# Substitutions in a minibinder against an FCP1 homology domain

The target was an FCP1 homology domain-containing protein from Betaproteobacteria.

Target sequence: MTEIPVLFLDFDGVLHPVGEPALDEHCRLIENPGLFIWRPIPEALLTPYPAVRIIVSSNWRRLFDDATLIRLLGRLGNRFVGVVESYGACRSEEILMDVRRRKIIHWLAIDDHPSVVRAQAEEHRFIAWDSARDLNDEVVRRTLRVTLSAFPGTLAT

Starting binder: SEEEEFKRRVRKFVARMKSLYRDLAKFPEDLSEEELKEFDEIMEEIDRLLAEGNVDKAAVLELLRQGMIILLYGVYRNRERKAQQ

Backbone model:
């Protein structure tokens, strides 16, 4: 676990631009075209890095169980290893507490939360993106590729 | 029965909603007095509908949706408040 590279992934503003959640008769989240329209972008970005695992940092972790979060991740669902388990702190601190608790050596976090934006100045593994843009921002994508390529054993051959 | 299974699933989801609600209700910056009242009314109406012998599933699911939206905004505010520290 300590050597496995981990991406802390936010849903709000990163994976979906539009739509409000709804439930079916089984109390399961109804997937609709507007909810996770952005999901193919991180799916494509992570394709060269099959070793990377995902921990969900989204506010959605407070309401939905792991099975629902895995389904929402789509093709990224097989990378799921858990959720950020610390609550009560700002986003950047919750992520750092989880890194310490799990003893993660290689990690990065994608998030638009203000605490991550501020933390990026002193911690390059926090990758903030403009909530007015998606993951197609070339600077963000290049930063992700550089960071992921530096982790041992992550690049597909 | 299908109806009893639906009621069981709703009650399970409501329990998750109420757990989160208790945390958010501790701080007026996270959920306002109006939102607390609205959420309580939604929970009461769900209980009323589930007690009926012929449950209106569409009405219950719409109330769950409304309650879920209130809670997600509360979580957003909770995180914004803590970012100001």
């Amino acid at each position: 676990m300590t050597e496995i590279p981990v991406l802390f992934l936010d849903f709000d503003g990163v994976l979906h631009p539009v739509g409000e959640p709804a439930l079916d008769e089984h109390c399961r989240l109804i997937e609709n075209p507007g909810l996770f329209i952005w999901r193919p972008i991180p799916e494509a970005l992570l394709t060269p890095y099959p070793a990377v695992r995902i921990i969900v940092s989204s506010n959605w972790r407070r309401l939905f169980d792991d099975a629902t979060l895995i389904r929402l991740l789509g093709r990224l669902g097989n990378r799921f290893v858990g959720v950020v388990e610390s609550y009560g702190a700002c986003r950047s601190e919750e992520i750092l507490m989880d890194v310490r608790r799990r003893k993660i050596i290689h990690w990065l976090a994608i998030d638009d939360h203000p605490s991550v934006v501020r933390a990026q100045a002193e911690e390059h593994r926090f990758i903030a993106w403009d909530s007015a843009r998606d993951l197609n921002d070339e600077v963000v994508r290049r930063t992700l590729r550089v960071t992921l390529s530096a982790f041992p054993g992550t690049l597909a051959t | 029965s299908e109806e009893e299974e639906f009621k069981r699933r709703v009650r399970k989801f409501v329990a998750r909603m109420k757990s989160l609600y208790r945390d958010l209700a501790k701080f007026p910056e996270d959920l306002s007095e109006e939102e607390l009242k609205e959420f309580d009314e939604i929970m009461e109406e769900i209980d009323r509908l589930l007690a009926e012998g012929n449950v209106d599933k569409a009405a219950v699911l719409e109330l769950l949706r409304q309650g879920m939206i209130i809670l997600l905004y509360g979580v957003y505010r909770n995180r914004e408040r803590k970012a100001q520290q």

Every structure and binding outcome here was predicted by computation, and none was measured.

## Trial 1: R to Q at position 9

Compared with the starting binder, our first baseline, the variant with R to Q at position 9 showed essentially no change in predicted affinity. In the binder's first helix, R9 had rested against target H26 and C27. Glutamine kept only C27, suggesting that the positive charge mattered little here. The baseline stood.

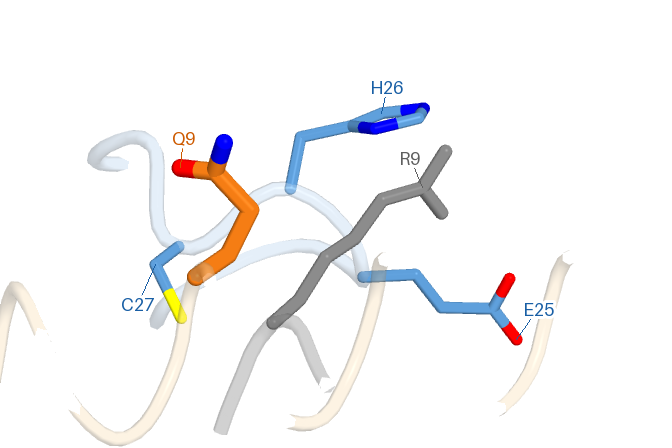
R to Q at position 9 beside target E25, H26 and C27, with the old side chain gray, the new one orange and target residues blue. Here and below, any dashes link polar atoms that lie close in one sampled model; the discussion ignores those that don't recur across predictions.

## Trial 2: L to K at position 61

With L to K at position 61, predicted binding appeared diminished. This leucine, in the binder's third helix, had lain against target L23, D24 and E25. You might expect lysine to suit those acids, but no reliable complex emerged. Leucine's greasy surface probably mattered more, and it stayed.

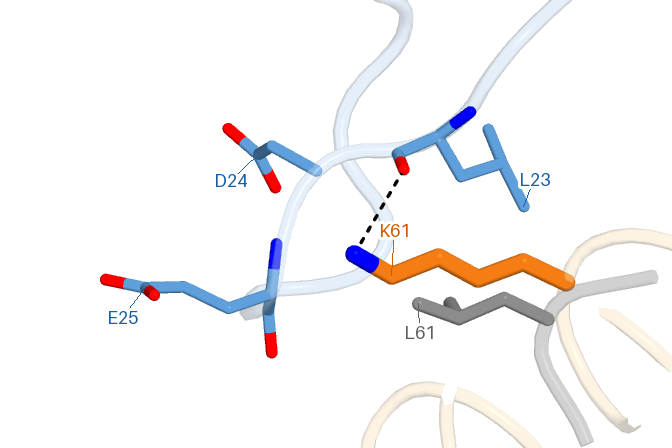
L to K at position 61, with target L23, D24 and E25.

## Trial 3: L to Y at position 64

As far as predicted binding went, L to Y at position 64 was detrimental. One turn along the helix, binder L64 had also touched target L23. Tyrosine left the docking uncertain, perhaps because its ring was too bulky, so the baseline kept leucine.

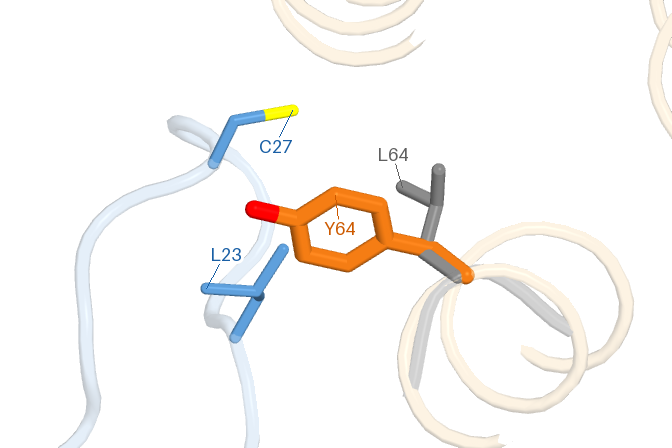
L to Y at position 64, overlaid on the earlier pose, with target L23 and C27.

## Trial 4: F to V at position 6, L to I at position 20

Next, F to V at position 6 with L to I at position 20: predicted binding down against the baseline. In the first helix, F6 had leaned on target E25, and L20 on target R62. The variant found no convincing placement and was dropped. Both new residues branch near the backbone, which helices tend to dislike, but either could have been responsible.

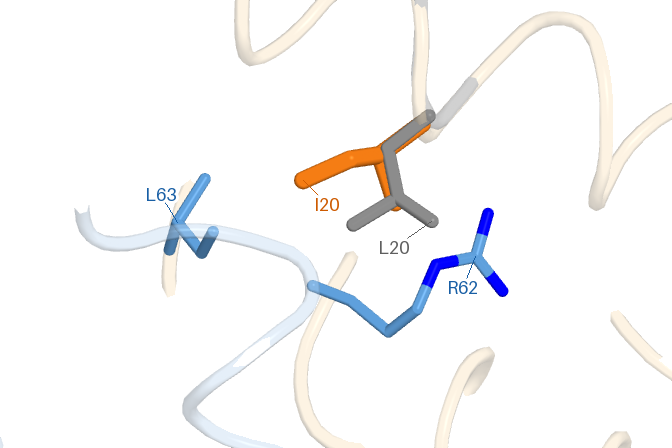
L to I at position 20, overlaid on the earlier pose, with target R62 and L63.

## Trial 5: R to V at position 9, M to D at position 68

One would expect the variant with R to V at position 9 and M to D at position 68 to bind more weakly than the baseline. Binder R9 had met target H26 and C27, while M68, in the third helix, had covered target P21, A22, L23 and F64. Burying an aspartate on that hydrophobic patch was a plausible cost, though it was not tested alone. The pose became unreliable, and neither substitution was kept.

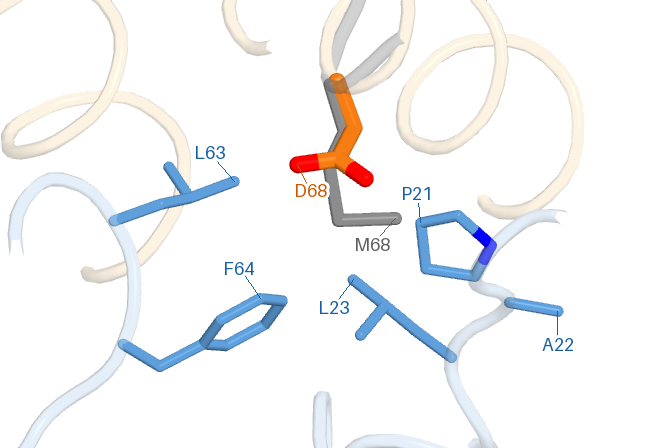
M to D at position 68, overlaid on the earlier pose, with target P21, A22, L23, L63 and F64.

## Trial 6: M to Q at position 68

The verdict on M to Q at position 68 was a predicted setback. Glutamine is uncharged and about methionine's size, yet it too gave no dependable complex. The patch around target L23 apparently needed a nonpolar partner, and methionine stayed.

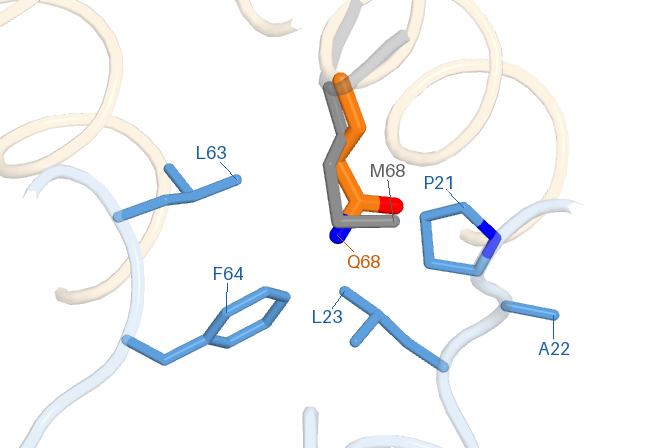
M to Q at position 68, overlaid on the earlier pose, with target P21, A22, L23, L63 and F64.

## Trial 7: K to Y at position 57, L to N at position 61

Relative to the baseline, the binder carrying K to Y at position 57 and L to N at position 61 lost predicted affinity. In the third helix, K57 had only grazed target E25, whereas L61 had spanned target L23 through E25. The docking turned uncertain, and we kept the baseline. A second polar replacement for L61 fitted the earlier lesson, although tyrosine may have contributed.

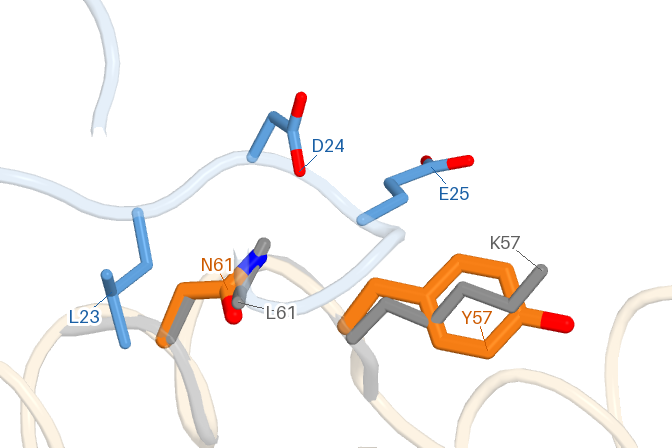
L to N at position 61 and K to Y at position 57, overlaid on the earlier pose, with target L23, D24 and E25.

## Trial 8: R to Q at position 16, D to N at position 23

In the presence of R to Q at position 16 and D to N at position 23, modelled binding appeared weaker. From the first helix, R16 had hydrogen-bonded to the backbone of target L63 and F64, and D23 had formed a salt bridge with target R62. Shortening one and neutralizing the other may have loosened these links. No trustworthy pose remained, and the pair was discarded.

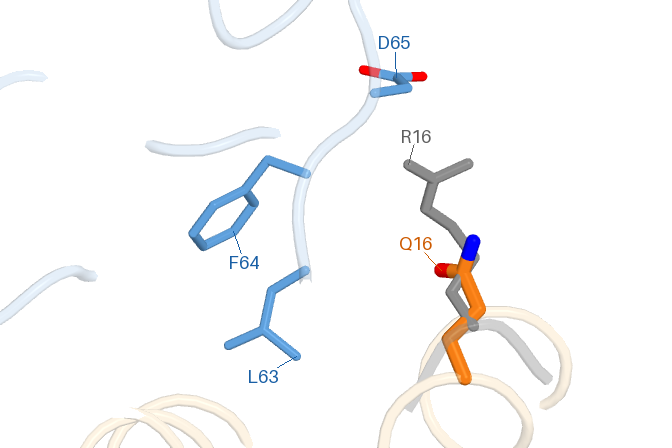
R to Q at position 16, with target L63, F64 and D65.

## Trial 9: L to E at position 72

For predicted binding, L to E at position 72 was beneficial. This third-helix leucine had sat against target P21 and L63. Glutamate instead reached target L15, H16 and W60, and hydrogen-bonded to the H16 backbone. Binder K57 also gained a salt bridge with target E25. Those new polar links may explain the gain, and this became the baseline.

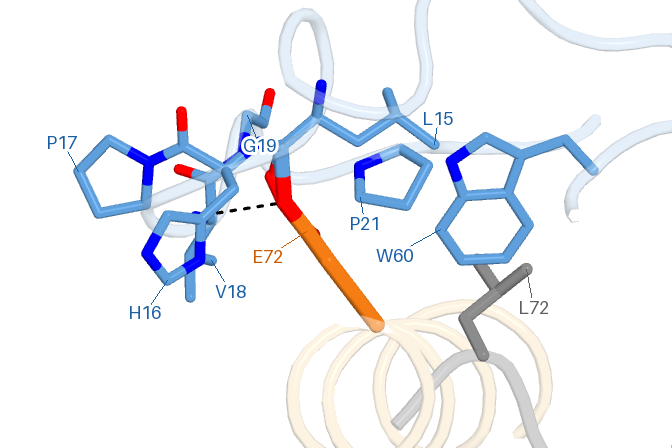
L to E at position 72, with target L15, H16, P21 and W60.

## Trial 10: M to I at position 68, V to R at position 75

Then M to I at position 68 with V to R at position 75: predicted binding sharply up on the baseline. Isoleucine held on to target P21, L23 and L63, giving up methionine's contacts with A22 and F64. Further along the third helix, V75 had touched target N59 and W60. Arginine now made salt bridges with target D10 and D112 and lay against H113, despite the like charge of target R91 nearby.

The pose shifted, too. Binder L20 gained target N59 and L63, while binder E72 lost its bond to target H16. A positive charge among aspartates was an attractive explanation, but the two substitutions were not separated. Both were carried forward.

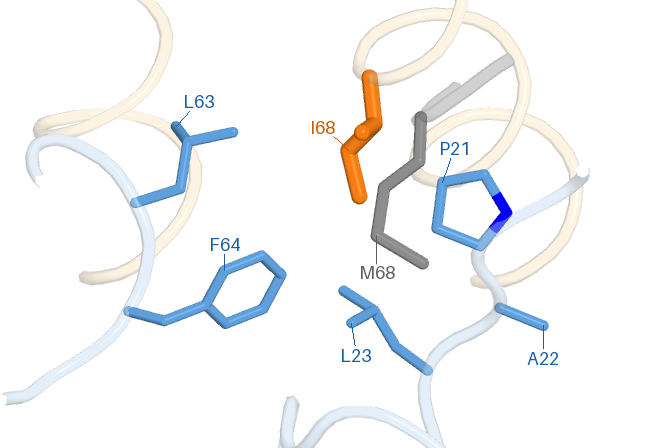
M to I at position 68, with target P21, A22, L23, L63 and F64.

## Trial 11: R to Y at position 16, E to V at position 72

With R to Y at position 16 and E to V at position 72, one would expect far weaker binding than the baseline's. Binder R16 had hydrogen-bonded to the backbone of target L63, and binder E72 to target W60. Tyrosine cannot mimic arginine's hydrogen bonding, and valine is short and nonpolar, so either could have hurt. The variant had no credible docking and was set aside.

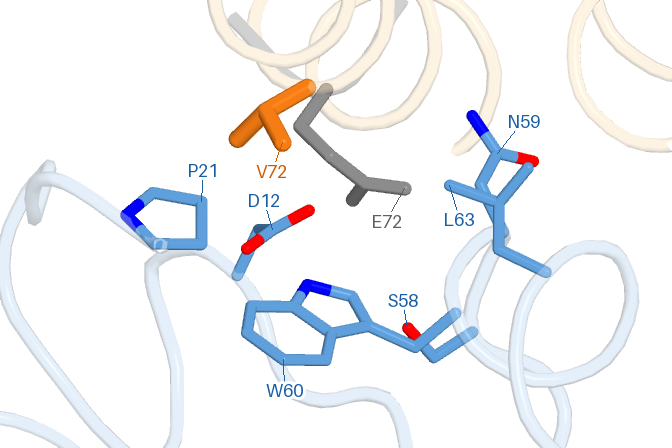
E to V at position 72, overlaid on the earlier pose, with target D12, N59, W60 and L63.

## Trial 12: E to R at position 29, E to D at position 72

In sum, E to R at position 29 with E to D at position 72 was a predicted step backward. E29, in a binder loop, had formed a salt bridge with target R118, and arginine put like charges together instead. The shorter D72 still hydrogen-bonded to target W60 but lost N59, and remained near the negative target D12. Repulsion, shorter reach or both may have cost it. The baseline held.

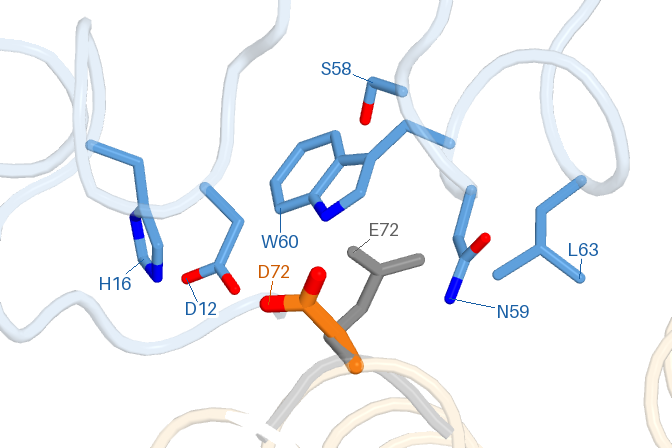
E to D at position 72, with target D12, N59, W60 and L63.

## Trial 13: R to H at position 9

Against the baseline, the binder carrying R to H at position 9 showed about the same predicted affinity. Histidine gave up arginine's hydrogen bond to the backbone of target E25, but touched target H26 and C27. Again the position looked tolerant, and arginine stayed.

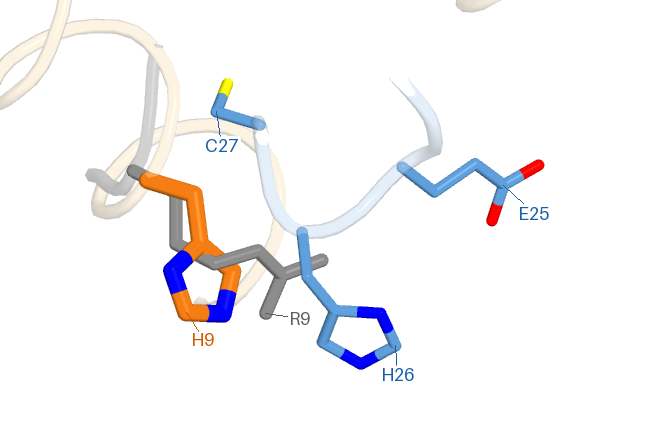
R to H at position 9, with target E25, H26 and C27.

## Trial 14: Y to E at position 73, R to M at position 75

Given Y to E at position 73 and R to M at position 75, predicted binding appeared greatly diminished. In the third helix, Y73 had rested on target D12, whereas glutamate made no lasting contact. Methionine traded arginine's salt bridges to target D10 and D112 for contact with N59, and the pose moved. Removing a positive charge while adding a negative one probably suited this acidic region poorly. Neither was kept.

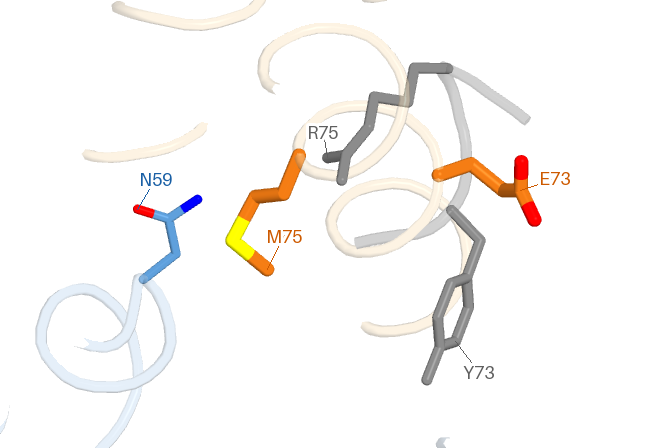
R to M at position 75 and Y to E at position 73, with the old binder overlaid on the new pose beside target N59.

## Trial 15: D to E at position 23, R to K at position 65

As for predicted binding, D to E at position 23 with R to K at position 65 was roughly neutral. Binder E23 lost aspartate's salt bridge to target R62 and hydrogen bond to target S86. In the third helix, K65 preserved arginine's salt bridge to target E20. So the R62 bridge seemed dispensable, at least in this pairing. The baseline was unchanged.

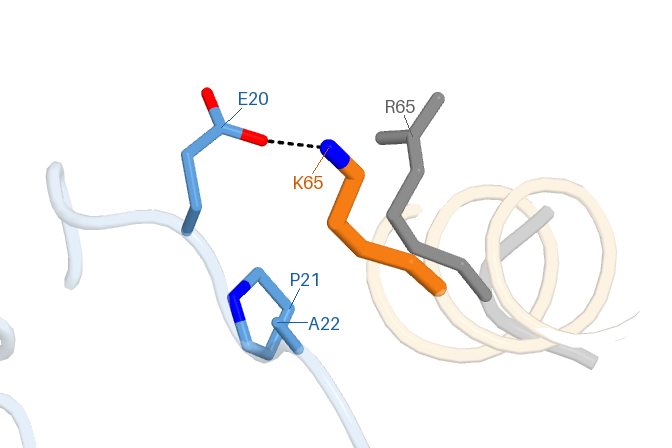
R to K at position 65, with target E20, P21 and A22.

## Trial 16: F to H at position 13, R to Q at position 79

Now F to H at position 13 with R to Q at position 79: predicted binding far below the baseline. From the first helix, F13 had nestled among target L23, C27, L63 and F64. Late in the third, R79 had formed a salt bridge with target D112. A more polar ring on the hydrophobic patch could have been costly, as could the lost charge. No reliable pose emerged, and both were dropped.

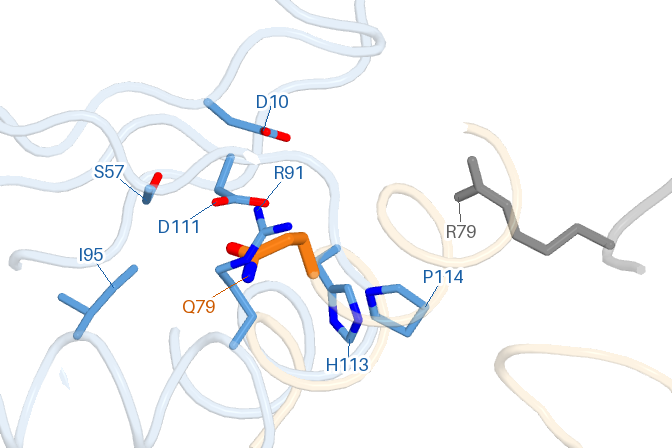
R to Q at position 79, overlaid on the earlier pose, with target D10, R91, D111 and H113.

## Trial 17: E to L at position 72, R to F at position 79

One would expect the variant with E to L at position 72 and R to F at position 79 to bind more tightly than the baseline. Leucine gave up the hydrogen bonds to target W60 but fitted against N59, W60 and L63, removing a negative charge beside target D12. Binder Y73 gained a hydrogen bond to that aspartate. F79 lost the salt bridge to target D112 and made no stable contact, so the contacts revealed no benefit from it. Both substitutions were kept.

Notice that this undid trial 9, perhaps because the shifted pose had changed what position 72 faced. It also suggested that R79 was expendable, making F13 the likelier loss in trial 16.

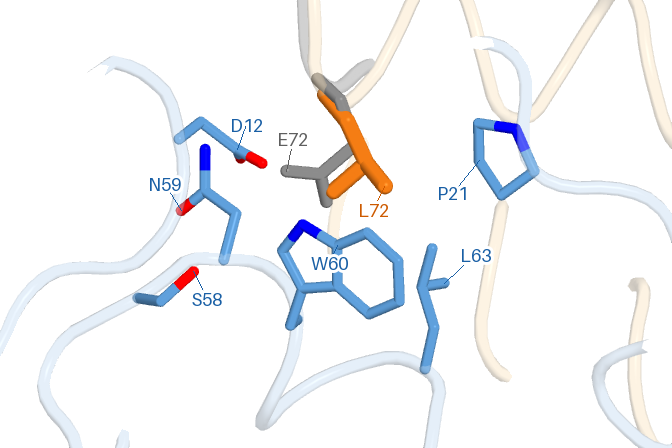
E to L at position 72, with target D12, N59, W60 and L63.

## What the predictions favored

That last variant was the best overall, with a confidently modelled interface and far better predicted binding than the start. It differed by M to I at position 68, V to R at position 75 and R to F at position 79.

Final binder: SEEEEFKRRVRKFVARMKSLYRDLAKFPEDLSEEELKEFDEIMEEIDRLLAEGNVDKAAVLELLRQGIIILLYGRYRNFERKAQQ

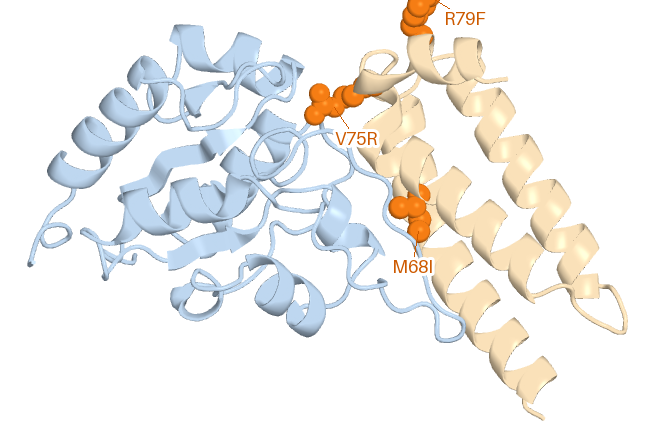
The final complex, with the target pale blue, the binder pale orange and side chains differing from the start as orange spheres.

The predictions favored nonpolar cover for the target's patch around L23, L63 and F64: phenylalanine at binder position 13, leucines at 61 and 64, and isoleucine or methionine at 68. Position 72 depended on context, with leucine serving in the final pose.

At the target's acidic cluster of D10, D12 and D112, they favored arginine at binder position 75, flanked by hydrogen-bonding tyrosines at 73 and 76. Around the edges, the binder offered R16 to the target's L63 backbone, positive charges at 57 and 65 to target E25 and E20, and a negative charge at 29 to target R118. Much of this evidence came from paired substitutions, and position 76 was never varied.

Binder position 9 tolerated glutamine or histidine, and 79 needed no charge. What the predictions discouraged was polar side chains on the hydrophobic patch, extra bulk at position 64, and like charges facing the target's aspartates or R118.